Minibinder variants against 2,5-dichloro-2,5-cyclohexadiene-1,4-diol dehydrogenase

The target is 2,5-dichloro-2,5-cyclohexadiene-1,4-diol dehydrogenase.

Target sequence: MNRFTGKTVLVTGAGSGLGRAIALAFAAEGATVVGAGRTAASLDETVGLIEAAGGTAAAVTADVTDSGQVHGLVRESVARFGGLDIAVNNAGILRGTVPVGEVSEEDWDAVLRTNVTGVWLAMKHEIAHMRENGGGAIVNISSNLGAHLRIRNAAAYITSKAAVSALTRAAALDHIHQGIRINAVSPGASAAPMSLRPGETEADRAERVKSENPLGRVAKAEEVAAAVLYLASSEAGAVVGTDLVIDSGASA

Starting binder sequence: MNPALYLAQFAAQSEEPADDDPPVEIHSDEPLTDEQREALRDYLDSLDPDNSPEIIVISSDGDTVR

Predicted starting complex, target first:
Amino acid sequence: MNRFTGKTVLVTGAGSGLGRAIALAFAAEGATVVGAGRTAASLDETVGLIEAAGGTAAAVTADVTDSGQVHGLVRESVARFGGLDIAVNNAGILRGTVPVGEVSEEDWDAVLRTNVTGVWLAMKHEIAHMRENGGGAIVNISSNLGAHLRIRNAAAYITSKAAVSALTRAAALDHIHQGIRINAVSPGASAAPMSLRPGETEADRAERVKSENPLGRVAKAEEVAAAVLYLASSEAGAVVGTDLVIDSGASA
Amino acid sequence: MNPALYLAQFAAQSEEPADDDPPVEIHSDEPLTDEQREALRDYLDSLDPDNSPEIIVISSDGDTVR
């Protein structure tokens, strides 16, 4: 499929994990991908994979917690490729995995700055461009651990991702009249490379995973990327301010 | 359930590695069972250190898994 031919797509946190899978999926459908993140070597790996497959990509280092760097990221995307049609705000961190009363102020601040303020700053500059240039689509990567599911020892992360889900809805209402659709994807745990243990069958592994994931497995990174691509596509033209959970039923 | 494996997966899928970042510490409220320890070791060993943060799991009795 080539749903994104002629589109420029920005992906933050593109150097690994879900961000890499999302960047690869867009490039495989004809997008020019700007991969952003803090680590140049990891971004260069993602760009290399895209180019080896015949796609077009560039790496731009940026810290999403720095407004000037985020502004520069949007400006560089436009300067190099003539526009910015789609943005995926995926950068995030997990810190302070202790009971909420024991979370350090440093960890609390770091999580909120990256996961909430970073998404807001990214959207601020993406929207500023898109509203003057024919609109666009934004997909924020939230989490099922947030508005949808709680577990112990994740309070800062859960708070930050619930905030991303709420921020997405608010931003969607504020900017739909400018032709900007804004949605979230809330993945659960994604594909763990949990190989069969010596002597373990596929059924044994499935039992180990099943209690946490009604589907019987975690979602693959490619399945999460497929949801992001749908929400960014013209096929999702009536989808405004949704938070699409992809967690194998964990939070149903 | 013990959230440690679940949280390790979220750390790994969400974060880019960075040279100056401390390990992501994941705390377990209870001692890890042998099955949980082996699952965590298997998972953490499978991670590419160039594409995930360093993750350590610390049990309530002070035992650690890396």
């Amino acid at each position: 499929m080539n749903r994104f031919t002629g589109k420029t797509v920005l992906v933050t946190g593109a150097g690994s994990g879900l961000g890499r899978a999302i960047a690869l999926a867009f490039a495989a459908e004809g997008a020019t991908v700007v991969g952003a993140g803090r680590t140049a070597a990891s971004l260069d790996e993602t760009v290399g994979l895209i180019e080896a497959a015949g796609g077009t990509a560039a790496a731009v280092t940026a810290d999403v917690t720095d407004s000037g760097q985020v502004h520069g990221l949007v400006r560089e995307s436009v300067a190099r490729f003539g526009g910015l049609d789609i943005a995926v705000n995926n950068a995030g961190i997990l810190r302070g995995t202790v009971p909420v009363g024991e979370v350090s102020e440093e960890d609390w601040d770091a999580v909120l700055r990256t996961n909430v303020t970073g998404v807001w700053l990214a959207m601020k500059h993406e929207i500023a461009h898109m509203r003057e240039n024919g609109g666009g689509a934004i997909v924020n990567i939230s989490s099922n651990l947030g508005a949808h599911l709680r577990i112990r020892n994740a309070a800062a992360y859960i708070t930050s991702k619930a905030a991303v889900s709420a921020l997405t809805r608010a931003a969607a209402l504020d900017h739909i009249h400018q032709g900007i659709r804004i949605n979230a994807v809330s993945p659960g745990a994604s594909a763990a490379p949990m190989s069969l243990r010596p002597g373990e069958t596929e059924a044994d592994r499935a039992e180990r995973v099943k209690s946490e994931n009604p589907l019987g497995r975690v979602a693959k990174a490619e399945e999460v990327a497929a949801a992001v691509l749908y929400l960014a596509s013209s096929e999702a033209g009536a989808v405004v301010g949704t938070d699409l959970v992809i967690d194998s039923g964990a939070s149903a | 359930m013990n959230p440690a494996l679940y949280l390790a997966q979220f750390a790994a899928q969400s974060e880019e590695p960075a040279d100056d970042d401390p390990p992501v510490e994941i705390h377990s409220d209870e001692p890890l069972t042998d099955e949980q320890r082996e699952a965590l070791r298997d998972y953490l060993d499978s991670l590419d250190p160039d594409n995930s943060p360093e993750i350590i799991v610390i049990s309530s009795d002070g035992d650690t898994v890396r």

All structures and binding outcomes here are computed, and experiments might show something different.

Variant 1. The starting binder, the first template, receives p.Tyr6Arg in helix 1. Tyr6 hydrogen-bonds to target Asn144 and rests against Leu145, Leu149, Ile151 and Ala189. The variant scores about level with the template and is not kept. Of those partners, arginine retains only Ile151, suggesting that the ring's other contacts are dispensable here.

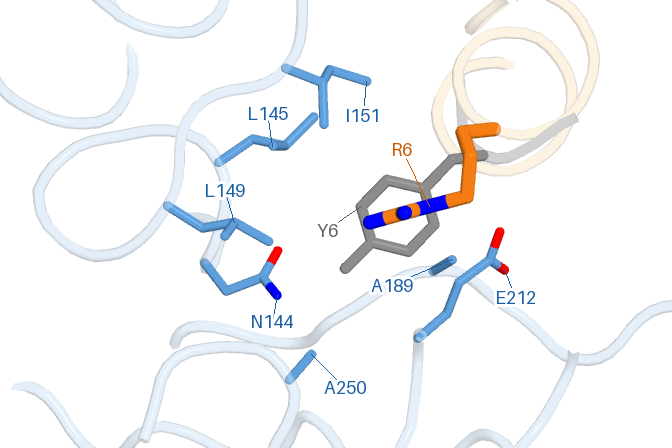
Binder p.Tyr6Arg near target Asn144, Leu145 and Ile151, with the old side chain gray, the new one orange and target residues blue. Here and below, any dashes link polar atoms that lie close in one sampled model; the text follows the consensus of the predictions, so the two can differ.

Variant 2. The substitution p.Ser14Glu replaces a helix 1 serine that only grazes target Gly92 and Tyr157. The result is a better predicted binder and becomes the template. Glu14 lies against both residues, hydrogen-bonds to Tyr157 and forms a salt bridge with target Lys161. The longer, acidic side chain probably reaches polar partners that serine cannot.

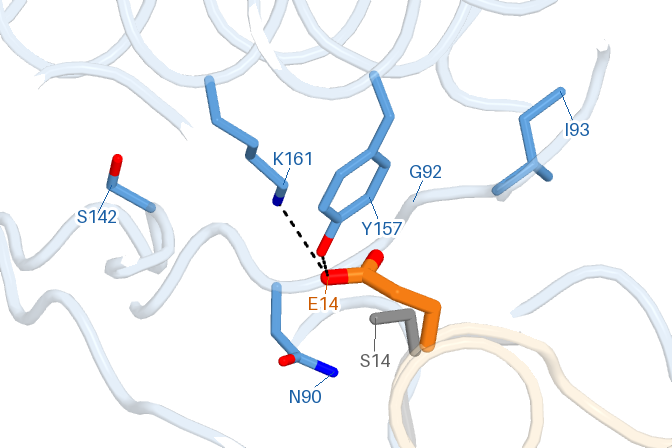
Binder p.Ser14Glu beside target Gly92, Tyr157 and Lys161.

Variant 3. Helix 1 takes p.Ala11Glu and p.Glu14Asp. Ala11 brushes target Leu94, while Glu14 engages target Gly92, Tyr157 and Lys161. The pair scores far below the template and is dropped. No reliable bound arrangement emerges. A shorter acid may fall short of Lys161, or a charge may sit badly beside Leu94, but the two effects cannot be separated.

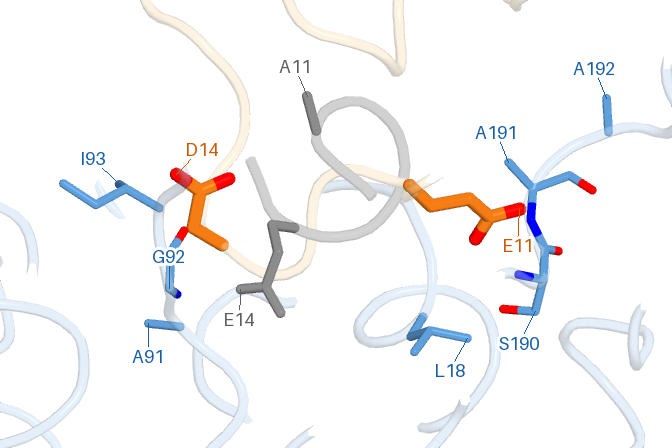
Binder p.Ala11Glu and p.Glu14Asp, overlaid on the template's pose, with target Leu18, Gly92, Ile93 and Ser190.

Variant 4. In helix 2, p.Tyr43Phe removes the hydroxyl from a ring touching target Ala192 and Met194. This variant scores above the template and replaces it. Phe43 keeps only the Ala192 contact. A less polar ring may suit this nonpolar patch, though the contacts alone do not explain the gain.

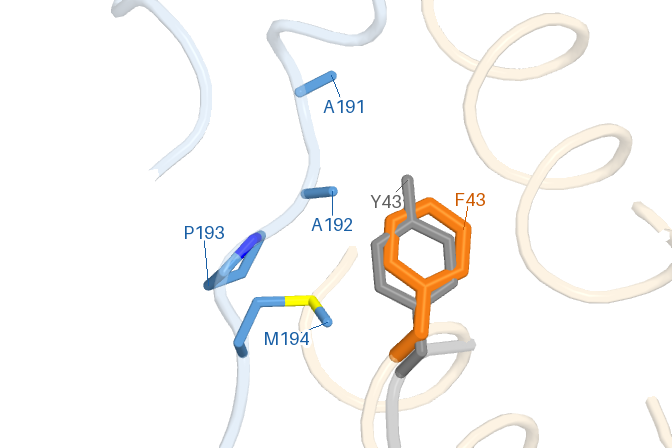
Binder p.Tyr43Phe alongside target Ala191, Ala192, Pro193 and Met194.

Variant 5. Here p.Pro3Glu accompanies p.Glu16Lys. Pro3, in helix 1, touches target Arg152; Glu16, in the following loop, meets target Gly37 and hydrogen-bonds to the Arg38 backbone. The combination is a poorer predicted binder, so the template stands. Glu3 gains a salt bridge to Arg152, but Lys16 shifts to target Ser16, and binder Glu14 loses its bridge to target Lys161. That disturbance may outweigh the new ion pair, although neither substitution is tested alone.

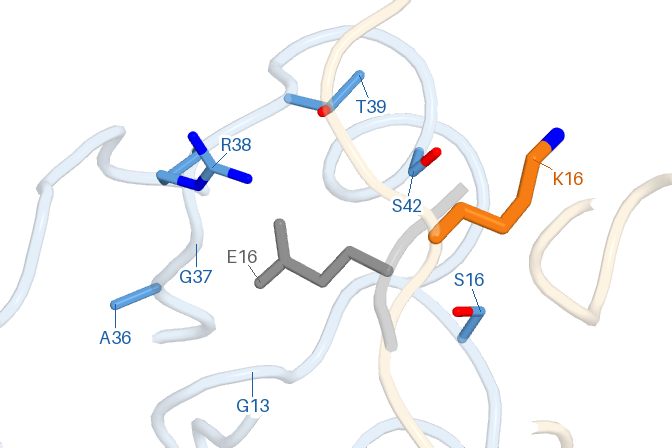
Binder p.Glu16Lys among target Ser16, Gly37, Arg38 and Thr39.

Variant 6. The substitutions p.Leu7Lys and p.Ala11Ser both fall in helix 1. Leu7 nestles among target Leu94, Thr97, Ile151 and Asn153, and Ala11 just reaches Leu94. The variant scores far below the template and is set aside. Its placement on the target is uncertain. Plausibly, this helix face needs to stay nonpolar against Leu94 and Ile151.

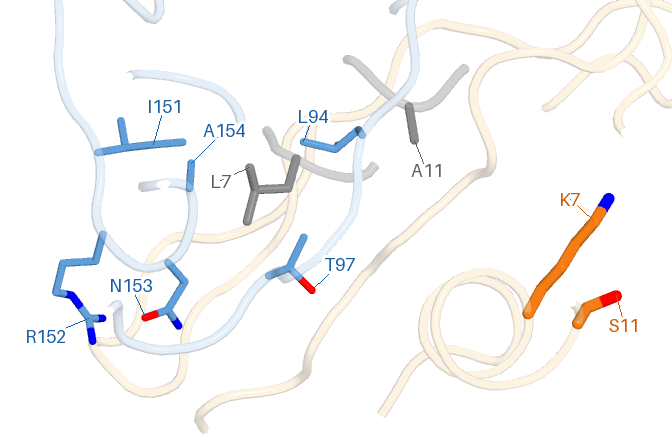
Binder p.Leu7Lys and p.Ala11Ser, superimposed on the template's pose, near target Leu94, Thr97 and Ile151.

Variant 7. This variant combines p.Gln9Leu in helix 1 with p.Asp42Ser in helix 2. Gln9 contacts target Ala189, and Asp42 skims target Ser195. It is a poorer predicted binder and is not retained. Both new residues make much the same contacts as the old, while binder Glu30 loses a salt bridge to target Arg152. The local contacts offer no clear cause.

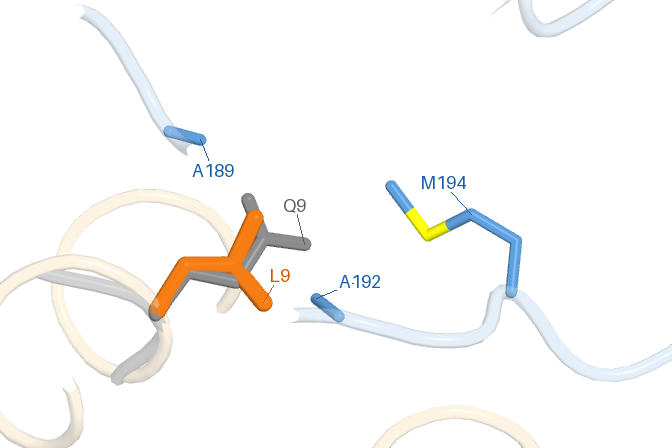
Binder p.Gln9Leu with target Ala189, Ala192 and Met194.

Variant 8. Two neighbors change through p.Tyr6Phe and p.Leu7Val. In the template, Tyr6 touches target Leu145 and Ile151, and Leu7 touches target Leu94, Thr97, Ile151 and Asn153. The result is a far poorer predicted binder and is discarded. It cannot be placed with confidence. Valine, shorter and less suited to helices, may fill leucine's space poorly, but a contribution from the missing hydroxyl cannot be excluded.

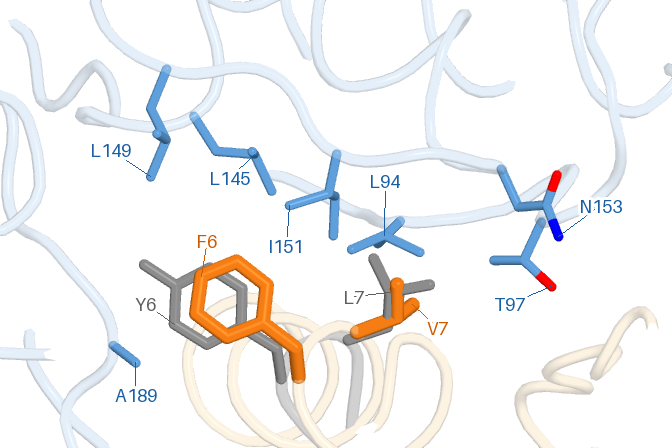
Binder p.Tyr6Phe and p.Leu7Val near target Leu94, Leu145 and Ile151.

Variant 9. In strand 3, p.Thr64Val alters a residue with no persistent target contact. The variant scores about the same as the template, which stays. Val64 also finds no lasting partner, the likely reason so little changes.

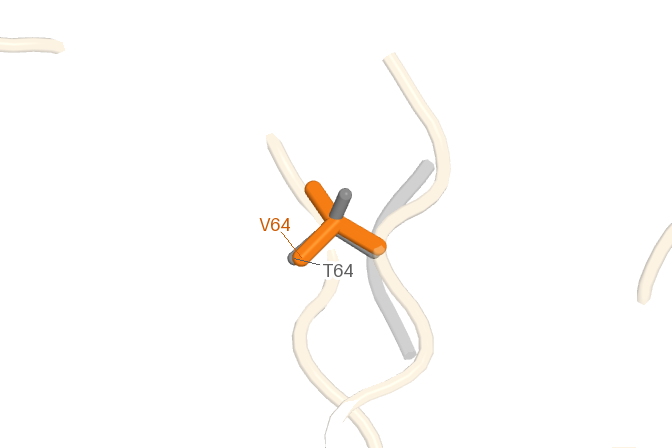
Binder p.Thr64Val, with no target residue near enough to draw.

Variant 10. The substitutions are p.Phe10Met and p.Glu15Val. Phe10, in helix 1, sits against target Leu145, Tyr157, Gly188 and Ala189. Loop residue Glu15 touches target Ile93, hydrogen-bonds to the Leu94 backbone and pairs with Arg95. The variant scores above the template, and both substitutions carry forward. Met10 keeps Leu145 and Gly188, and Val15 keeps only Ile93. Meanwhile, binder Tyr6 gains hydrogen bonds to target Asn144 and Ala189, and binder Gln13 gains a backbone bond to target Leu18. Together the substitutions may let the helix settle more favorably.

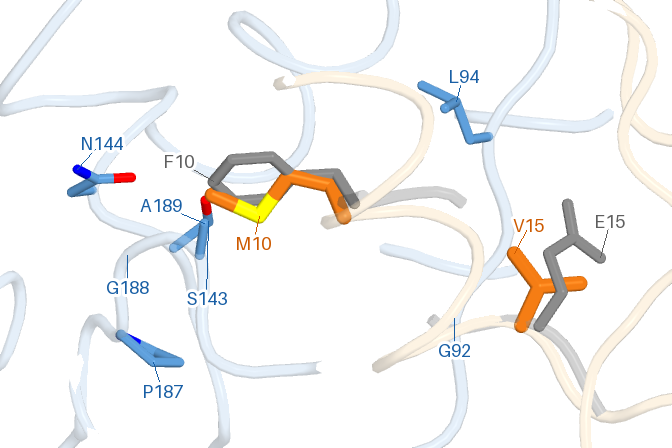
Binder p.Phe10Met and p.Glu15Val with target Leu94, Asn144, Gly188 and Ala189.

Variant 11. The same positions receive p.Met10Gln and p.Val15Tyr. Met10 contacts target Leu145 and Gly188, and Val15 contacts target Ile93. This is a poorer predicted binder, leaving the template unchanged. Gln10 hydrogen-bonds to target Asn144 and Tyr157, while Tyr15 leaves Ile93 and bonds through its backbone to target Ser16. Binder Leu7 loses target Leu94, and Gln13 loses its backbone bond to target Leu18. The new polar bonds may not repay the lost nonpolar contacts.

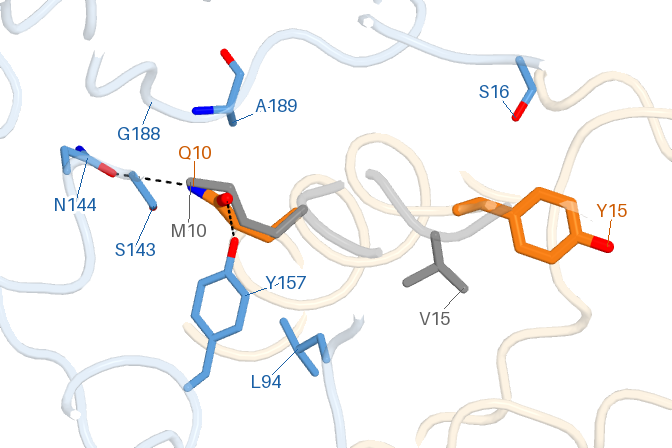
Binder p.Met10Gln and p.Val15Tyr near target Ser16, Asn144 and Tyr157.

Variant 12. Here p.Glu14Lys joins p.Glu35Ile. Glu14 engages target Gly92, Tyr157 and Lys161, and Glu35, in helix 2, forms a salt bridge with target Arg197. Scoring far below the template, the variant is dropped. Lys14 puts a positive charge near Lys161, and Ile35 merely leans on target Arg197 and Pro198. Binder Gln13 also loses hydrogen bonds to target Gly188 and Ser190. Repulsion and the loss of both bridges probably contribute, in unknown shares.

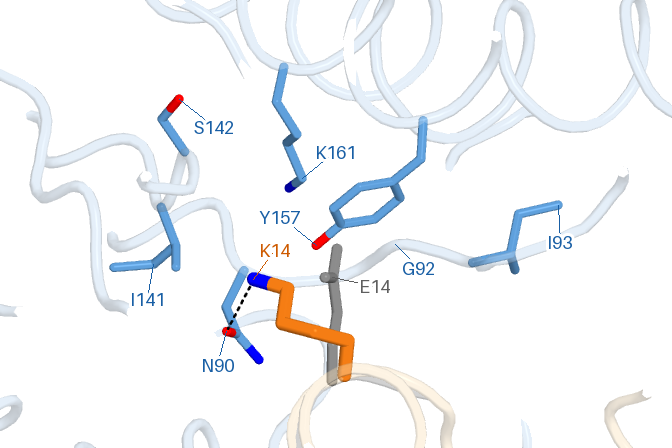
Binder p.Glu14Lys beside target Gly92, Tyr157 and Lys161.

Variant 13. The template takes p.Asn2Arg and p.His27Asp. Asn2 lightly touches target Glu212; His27, in strand 1, rests on target Val98 and bonds through its backbone to Thr97 and Asn153. The pair makes a far poorer predicted binder and is not kept. Arg2 gains a salt bridge to Glu212, but Asp27 loses the backbone-to-backbone bond with Thr97, and binder Val24 loses target Leu94. Binder Asp48 also comes near the like-charged target Glu45. A loosened strand is one possible cause, though neither substitution is isolated.

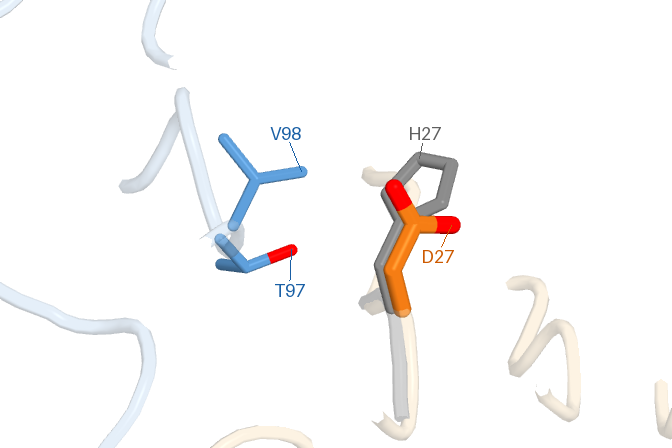
Binder p.His27Asp next to target Thr97 and Val98.

Variant 14. This variant pairs p.Asp29Ser with p.Ala39Asp. Loop residue Asp29 forms a salt bridge with target Arg152 and hydrogen-bonds to Asn153, while Ala39, in helix 2, has no stable partner. It is a better predicted binder and becomes the template. Ser29 keeps the Asn153 bond, binder Glu30 takes over Arg152, and Asp39 forms salt bridges with target Arg197 and Arg208. Binder Asp42 adds a hydrogen bond to target Ser195. Better charge matching is a likely reason, with credit belonging to the pair.

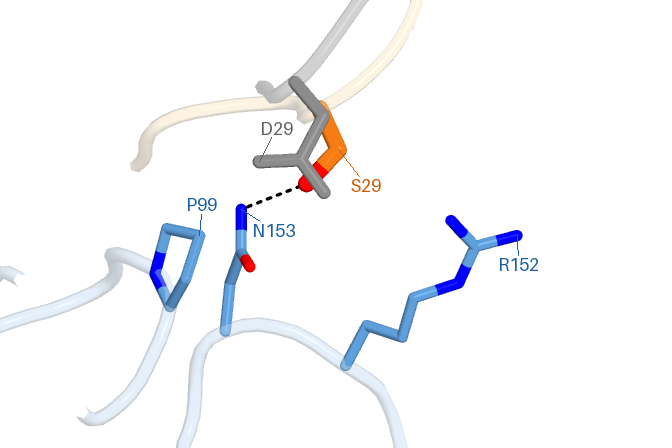
Binder p.Asp29Ser near target Pro99, Arg152 and Asn153.

Variant 15. In helix 2, p.Asp42Ile replaces the residue hydrogen-bonded to target Ser195. The variant scores roughly even with the template and is not adopted. Ile42 lies against Ser195 instead, so close packing may offset the lost bond.

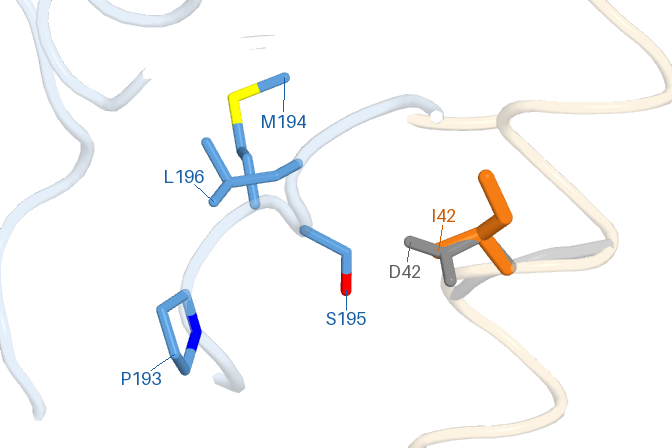
Binder p.Asp42Ile alongside target Met194, Ser195 and Leu196.

The best design is variant 14, carrying p.Phe10Met, p.Ser14Glu, p.Glu15Val, p.Asp29Ser, p.Ala39Asp and p.Tyr43Phe. It is a far better predicted binder than the start, with a confidently modelled interface.

Final binder sequence: MNPALYLAQMAAQEVEPADDDPPVEIHSSEPLTDEQREDLRDFLDSLDPDNSPEIIVISSDGDTVR

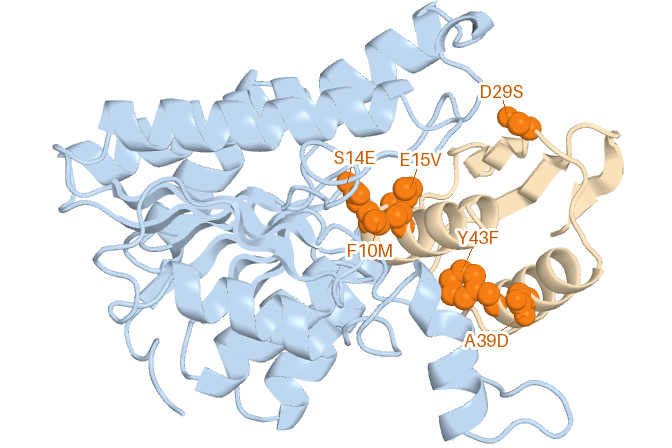
The whole final complex, with the target pale blue, the binder pale orange and side chains that differ from the start as orange spheres.

The predictions favor a binder anchored by helix 1, with glutamate at position 14 reaching target Tyr157 and Lys161, and Gln13 hydrogen-bonding to target Leu18, Gly188 and Ser190. Phenylalanine is preferred to tyrosine at position 43. Evidence from paired substitutions also favors nonpolar Leu7, Met10, Ala11 and Val15 facing target Ile93, Leu94, Leu145 and Ile151. It likewise supports His27 along target Thr97 and Val98, Ser29 by target Asn153, and acids at binder positions 16, 35 and 39 near target Arg38, Arg197 and Arg208. Binder positions 6, 42 and 64 each tolerate the single substitution tried. The changes to avoid, all seen in pairs, are shortening Glu14 or reversing its charge, shrinking or charging Leu7, making positions 10 and 11 polar, and gaining a peripheral salt bridge at the expense of established contacts.